The binder covers a patch of its target where a helix with exposed leucine, tryptophan and phenylalanine side chains lies beside several strands and loops, with charged residues around the rim. The target is the head-to-tail stopper from Caudoviricetes, the tailed phages, and the binder is a 65-residue minibinder.

Target sequence: MGASDFELRINRKLTDWFISRDPSEITLQTRIKQNRPGGSHRWMAGPSRLPQSFKIIYPGGDGIVITAEGKTRRFDFIIVGSYDADLAIDDFWVEGDQKYVIEYLFPYNGYEVKGGGVTHGSEPNHG

Starting design: MSEEVRDRFSKAVEEVLVKENGTRLQIFFKAYEKLYDELRAMGFEELLREVLAYDGEGFIEDFLQ

The two are predicted to dock like this:
Amino acid sequence: MGASDFELRINRKLTDWFISRDPSEITLQTRIKQNRPGGSHRWMAGPSRLPQSFKIIYPGGDGIVITAEGKTRRFDFIIVGSYDADLAIDDFWVEGDQKYVIEYLFPYNGYEVKGGGVTHGSEPNHG
Amino acid sequence: MSEEVRDRFSKAVEEVLVKENGTRLQIFFKAYEKLYDELRAMGFEELLREVLAYDGEGFIEDFLQ
């Protein structure tokens, strides 16, 4: 077993432990952006993913996070999944009166899937 | 290590993770440093063994070389 295999294995286990301390079970909904002539676009529904466990982190205060490129960016939440988690930009879920949308994915590092997103207020459906 | 200490460590990891890039191990070490006064009886290697539940094959020590 090579040294890089040990590093991946350690970092995957640490990630799984981290998620296990306060996991959220989330069923992500995909969406498809269809560009249209004239520069407009529309969003179309895609399939839902299977239920998955993620760790959701709220950066607090100013919401500023350092991206992989070293830039500052504001996110309402950070989402962390295991190395094989199924997560993509524009995925979203709804919890209570909030819609959570993934806007950024950190580059894959072999041991976790990590992204950042924003929340929107959503109106509940009729009862 | 108590569940209360584990929860505080997990929270420290969250705080470091949003402001730092690095491997999970590097992020864990920075979180350990933030809680050093609370963890003073335990070294970082012992903390990793408790978190990883590894069987004591010297895996952590080989990695840290």

At the start, binder helix 1 lies across the target's W17 and F18 and forms salt bridges with its R21 and K55. Helices 2 and 3 meet target L14 and W17, while helix 4 reaches target F6 and I10.

All structures and binding outcomes here are computed by a prediction model, not measured. Each mutant makes one swap in the working design, the best so far, and is compared with it.

## Mutant 1: position 24

Should R to M at position 24 be avoided?

Prediction: No, it boosts predicted binding. In helix 2, arginine forms a salt bridge with target E112 but sits near the like-charged K114. Methionine keeps the backbone hydrogen bonds to target N11 and Y111 and nestles against L14, T15 and Y111. An uncharged, greasy chain seems to suit this spot, even though the salt bridge goes and binder S10 loses its hydrogen bond to target K55. M24 is carried forward.

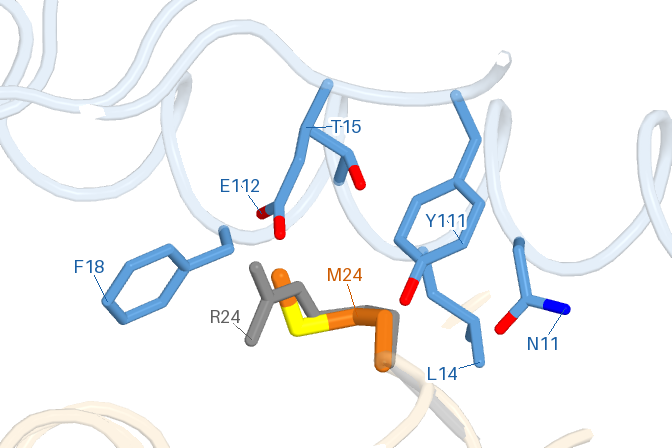
R to M at position 24, with the old side chain gray, the new one orange, and target N11, L14, T15, F18, Y111 and E112 blue. Dashes in these pictures mark polar contacts in a single prediction; the text counts only contacts that most of the models share.

## Mutant 2: position 63

What is the expected outcome of F to I at position 63?

Prediction: Probably unchanged binding. Either side chain on helix 4 rests against target F6 and I10, so that contact does not appear to need a ring. F63 stays.

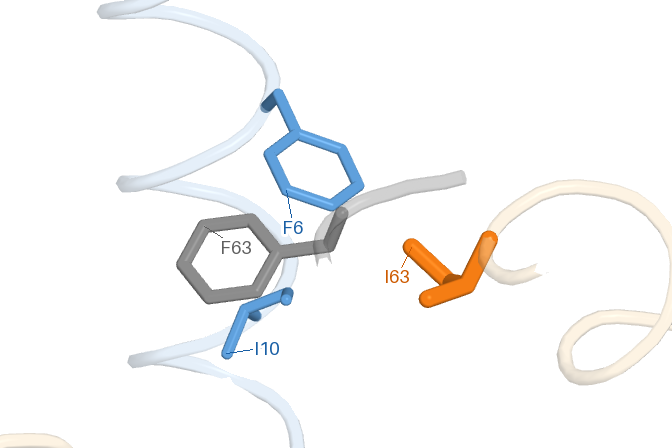
F to I at position 63 by target F6 and I10, with the old binder overlaid on the new pose.

## Mutant 3: position 63

Would F to W at position 63 count as affinity maturation?

Prediction: No, computed affinity stays flat. The larger ring also meets target F6 and I10, and a new salt bridge from binder K19 to target D62 brings no clear benefit. The swap is set aside.

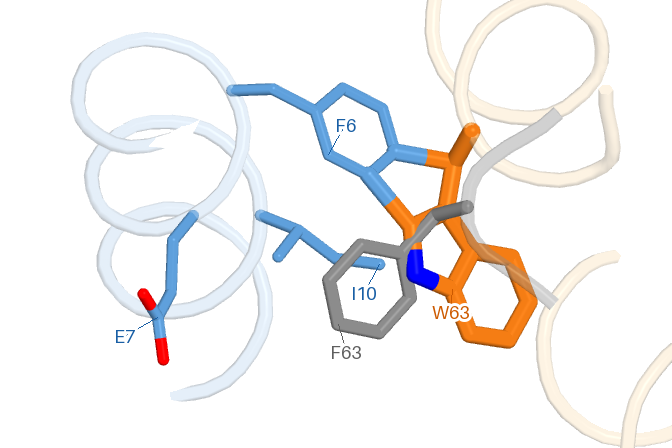
F to W at position 63, with target F6, E7 and I10.

## Mutant 4: position 25

Does L to V at position 25 make a better or a worse binder?

Prediction: Neither; it is modelled as comparable. Valine preserves this helix 2 residue's backbone hydrogen bond to target N11 and its contact with L14. Binder S10 regains its bond to target K55 and binder F59 reaches target R9, but L25 stays.

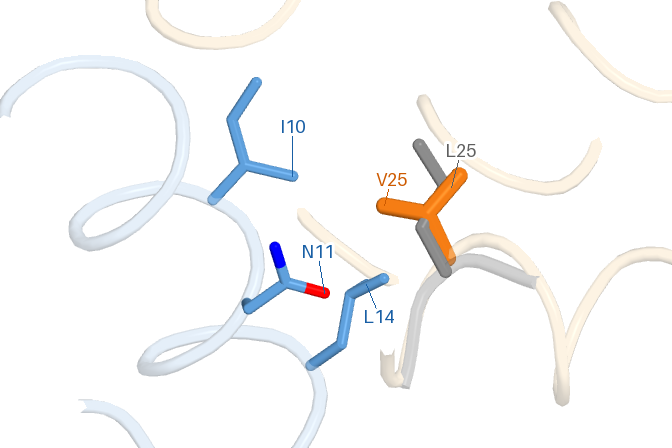
L to V at position 25, with target I10, N11 and L14.

## Mutant 5: position 62

Does D to A at position 62 leave the target bound more firmly?

Prediction: No, the expected hold is about as firm. Neither side chain on helix 4 makes lasting contact with the target. New packing elsewhere, of binder D55 on target K13 and binder F59 on target R9, makes little difference. The binder keeps D62.

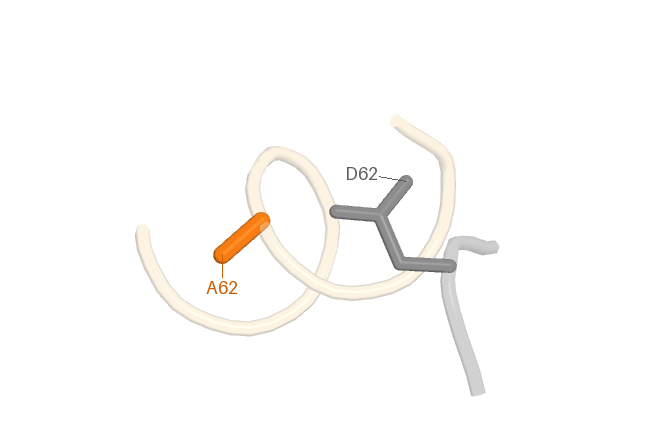
D to A at position 62, with the old binder overlaid on the new pose and no target residue near enough to draw.

## Mutant 6: position 23

Is T to S at position 23 a swap to avoid?

Prediction: Not necessarily; it comes out neutral. This loop residue leans on target Y111 either way, suggesting that threonine's extra methyl group adds little. T23 remains.

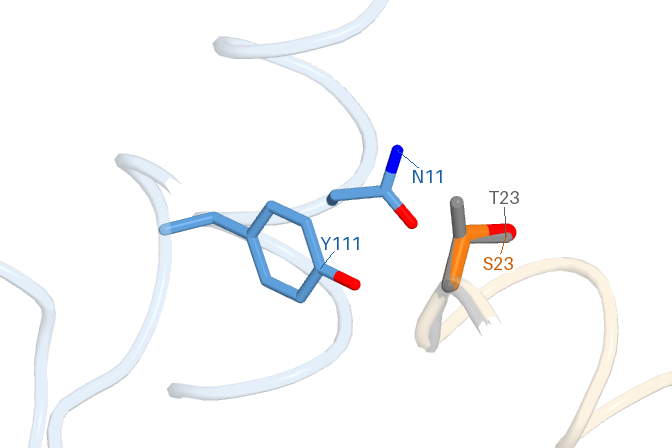
T to S at position 23, with target N11 and Y111.

## Mutant 7: position 13

What should we expect from V to H at position 13?

Prediction: Probably greatly diminished binding. Like valine, histidine touches target F18 from helix 1, but binder S10 loses contact with target W17 and binder L17 with target V80. A bigger, more polar ring may disturb the hydrophobic packing, and a restored bond from S10 to target K55 does not rescue it. V13 stays.

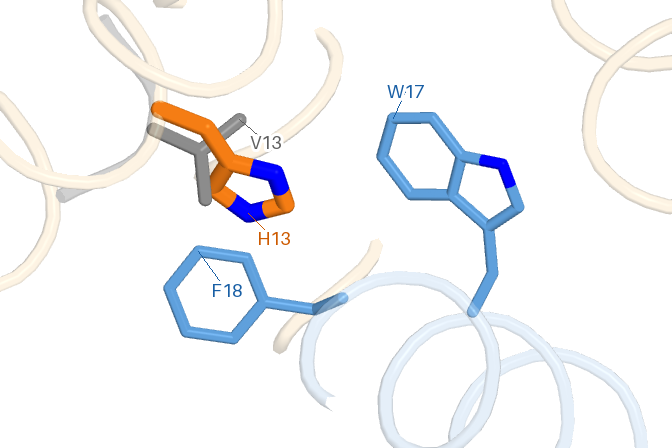
V to H at position 13, with target W17 and F18.

## Mutant 8: position 24

Is M to E at position 24 an affinity-maturing change?

Prediction: No, it sharply erodes predicted affinity. Methionine lies against target L14, T15 and Y111, whereas the glutamate mutant cannot be placed reliably, so its contacts are unknown. Putting a negative charge on a greasy patch near target E112 is a plausible cause. M24, which outranks both charged alternatives, stays.

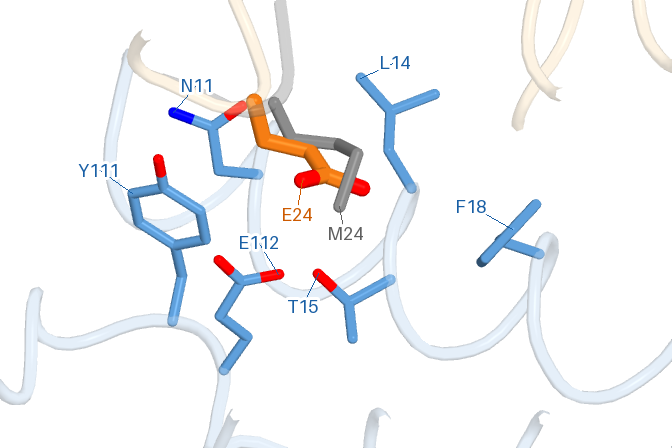
M to E at position 24, with target N11, L14, T15, F18, Y111 and E112.

## Mutant 9: position 10

Is the binder better or worse with S to V at position 10?

Prediction: Neither; the two rank about level. Serine in helix 1 touches target W17 and R21, and valine adds F18. Binder R6 gains contact with target W17 but nears the positive R21, while binder K19 pairs with target D62. Gains and costs may cancel, and S10 is retained.

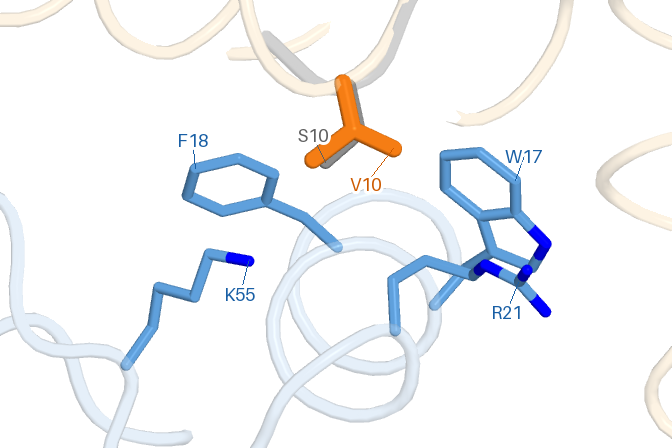
S to V at position 10, with target W17, F18, R21 and K55.

## Mutant 10: position 21

Is the target held more firmly after N to I at position 21?

Prediction: No, far less firmly in the model. The loop asparagine hydrogen-bonds to the backbone of target T67, which an isoleucine side chain cannot do. Losing that anchor is a likely explanation, though the mutant's placement is too uncertain to confirm it. N21 stays.

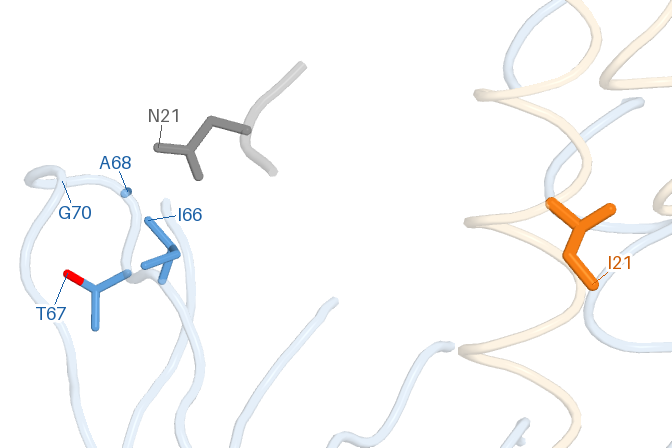
N to I at position 21 by target I66, T67, A68 and G70, with the mutant overlaid on the earlier pose.

## Mutant 11: position 19

Should a designer steer clear of K to F at position 19?

Prediction: Not necessarily; the computed effect is neutral. Lysine in helix 1 hydrogen-bonds to the backbone of target I64, while phenylalanine only grazes I64 and I66. Binder V18 also loses its backbone bond to target I66, and binder L17 its contact with target I57. The contacts do not explain why this costs so little. K19 remains.

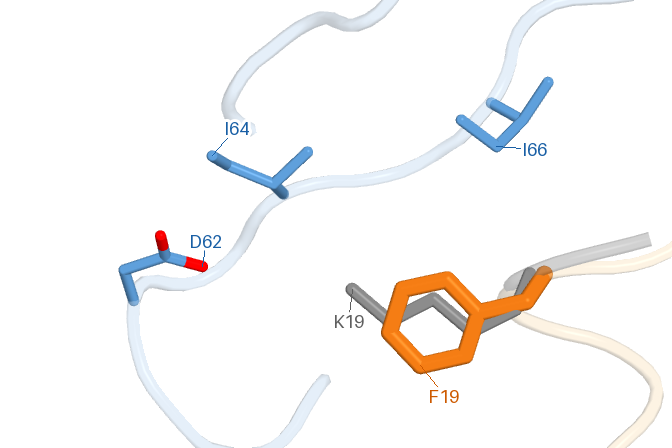
K to F at position 19, with target D62, I64 and I66.

## Mutant 12: position 28

How is binding expected to respond to F to M at position 28?

Prediction: Probably with little change. From helix 2, methionine covers target L14 and W17 as the ring does, so hydrophobic bulk may be enough. Binder M24 picks up target F18 and binder F59 target R9, to no clear advantage. F28 stays.

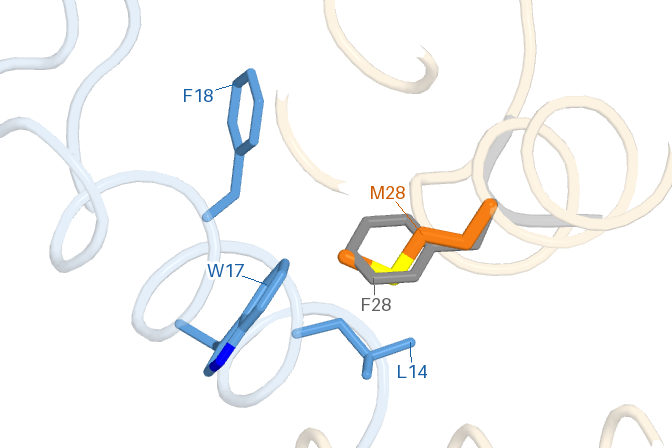
F to M at position 28, with target L14, W17 and F18.

## Mutant 13: position 17

Does L to I at position 17 mature affinity?

Prediction: No, modelled affinity holds level. Isoleucine in helix 1 keeps leucine's contacts with target F18 and I57 but lets go of V80, which appears dispensable. L17 is retained.

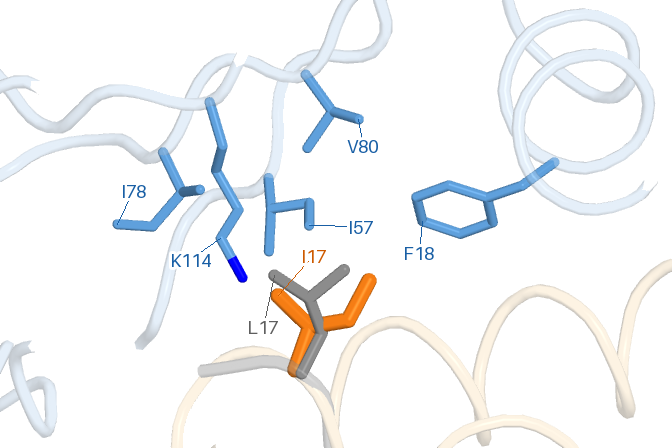
L to I at position 17, with target F18, I57, I78, V80 and K114.

## Mutant 14: position 52

Does L to R at position 52 turn this into a better or a worse binder?

Prediction: A better binder, as modelled. Leucine in helix 3 sits against target K13 and L14, while arginine has no consistent partner on the target. Around it, the interface shifts. Binder I60 gains target L14, binder F63 moves from target F6 to W17, and binder S10 bonds to target K55 again. Binder V51 and F59 leave target W17 and K13, respectively. The benefit may therefore be indirect, coming from a reseated helix 4. R52 is carried forward.

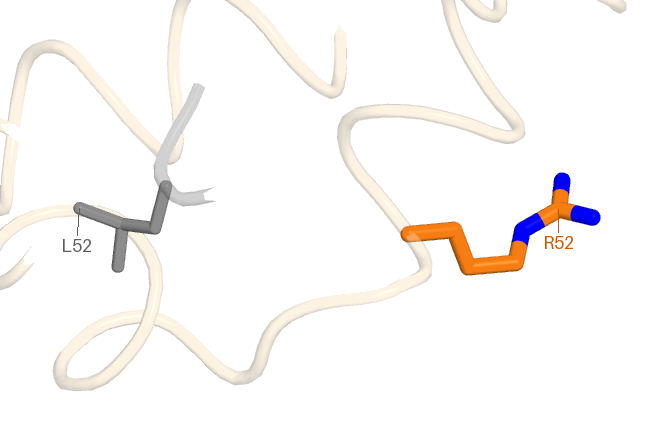
L to R at position 52, with the old binder overlaid on the new pose and no target residue near enough to draw.

## Mutant 15: position 9

Does F to L at position 9 tighten the hold on the target?

Prediction: No, the predicted hold is weaker. Leucine still reaches target W17 from helix 1, but may match its flat face less well than a ring does. Hydrogen bonds from binder S10 to target K55 and from the binder L64 backbone to target K13 also disappear. F9 stays.

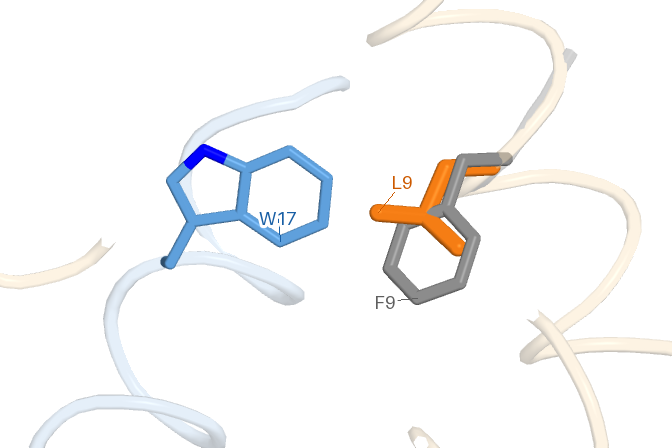
F to L at position 9, with target W17.

## Mutant 16: position 10

With R52 in place, should S to V at position 10 be avoided?

Prediction: Yes, computed binding drops. Valine again adds target F18 to its contacts, but now replaces a serine that hydrogen-bonds to target K55. Binder D7 loses its salt bridge with target R21, and binder G22 and M24 their backbone bonds to target Y111. These losses may explain why a previously neutral swap now hurts. S10 stays.

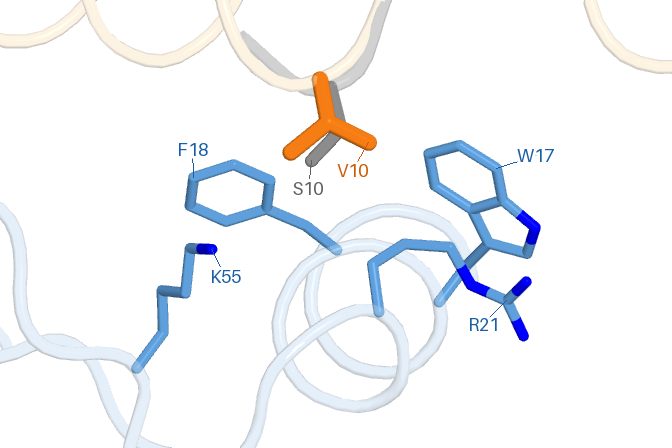
S to V at position 10, with target W17, F18, R21 and K55.

## Mutant 17: position 63

What is the expected result of F to L at position 63?

Prediction: Probably improved binding. Both side chains meet target W17, and the smaller leucine may fit the shifted helix 4 more comfortably. The contacts alone do not explain the gain, since binder G22 loses its bond to target Y111, and binder I60 and L64 part from target L14 and I10. L63 is carried forward.

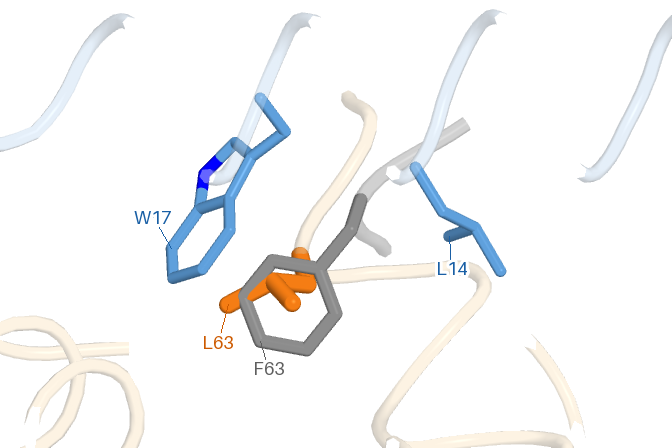
F to L at position 63, with target L14 and W17.

## Mutant 18: position 63

Would L to I at position 63 be considered affinity-maturing?

Prediction: No, expected affinity is about the same. Both isomers rest on target W17, which seems indifferent to where the side chain branches. L63 remains.

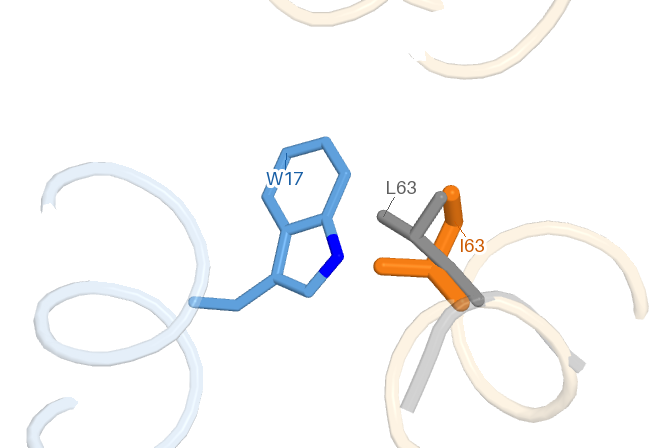
L to I at position 63, with target W17.

## Mutant 19: position 17

Does L to V at position 17 improve the binder or worsen it?

Prediction: Neither; it stays comparable. The shorter valine still reaches target F18 and I57, fitting the tolerance seen with isoleucine. L17 stays.

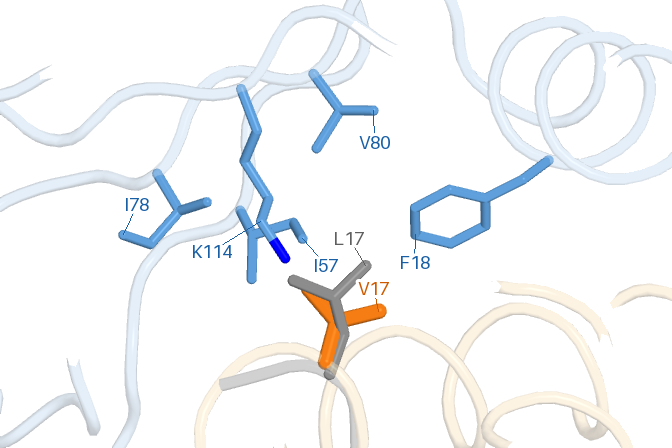
L to V at position 17, with target F18, I57, I78, V80 and K114.

## What this target wants

The best design combines R to M at position 24, L to R at position 52 and F to L at position 63. It ranks far above the start, and its interface is predicted with confidence.

Final design: MSEEVRDRFSKAVEEVLVKENGTMLQIFFKAYEKLYDELRAMGFEELLREVRAYDGEGFIEDLLQ

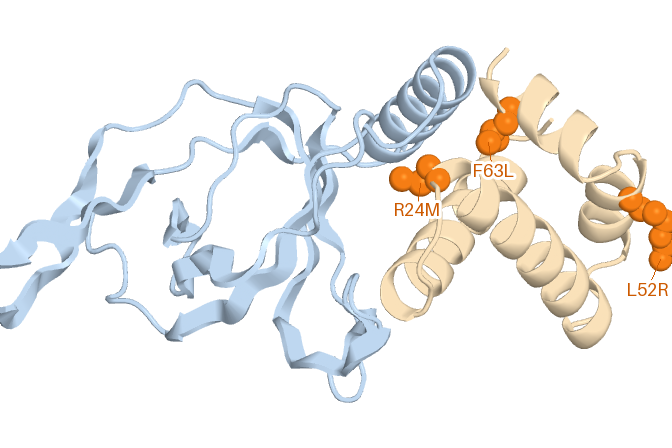
The whole final complex, with the target pale blue, the binder pale orange, and side chains that differ from the start as orange spheres.

The predictions favor hydrophobic cover for target L14, W17 and F18. On the binder, that means an aromatic ring at position 9, a small nonpolar residue at 13 and methionine at 24. Other positions are more forgiving: 17 accepts leucine, isoleucine or valine, 25 leucine or valine, and 28 phenylalanine or methionine. Arginine is preferred to leucine at 52, apparently indirectly. With it in place, leucine or isoleucine suits position 63, which joins binder L64 against target W17.

Around this core, the predictions favor keeping polar anchors, especially binder N21 at the backbone of target T67 and, once R52 is present, binder S10 at target K55. Binder E3 and D7 also pair with target R21, and binder E14 with target K55, though no mutant tests those residues directly. The swaps to avoid are a charged residue at binder position 24, histidine at 13, isoleucine at 21, leucine at 9 and, alongside R52, valine at 10.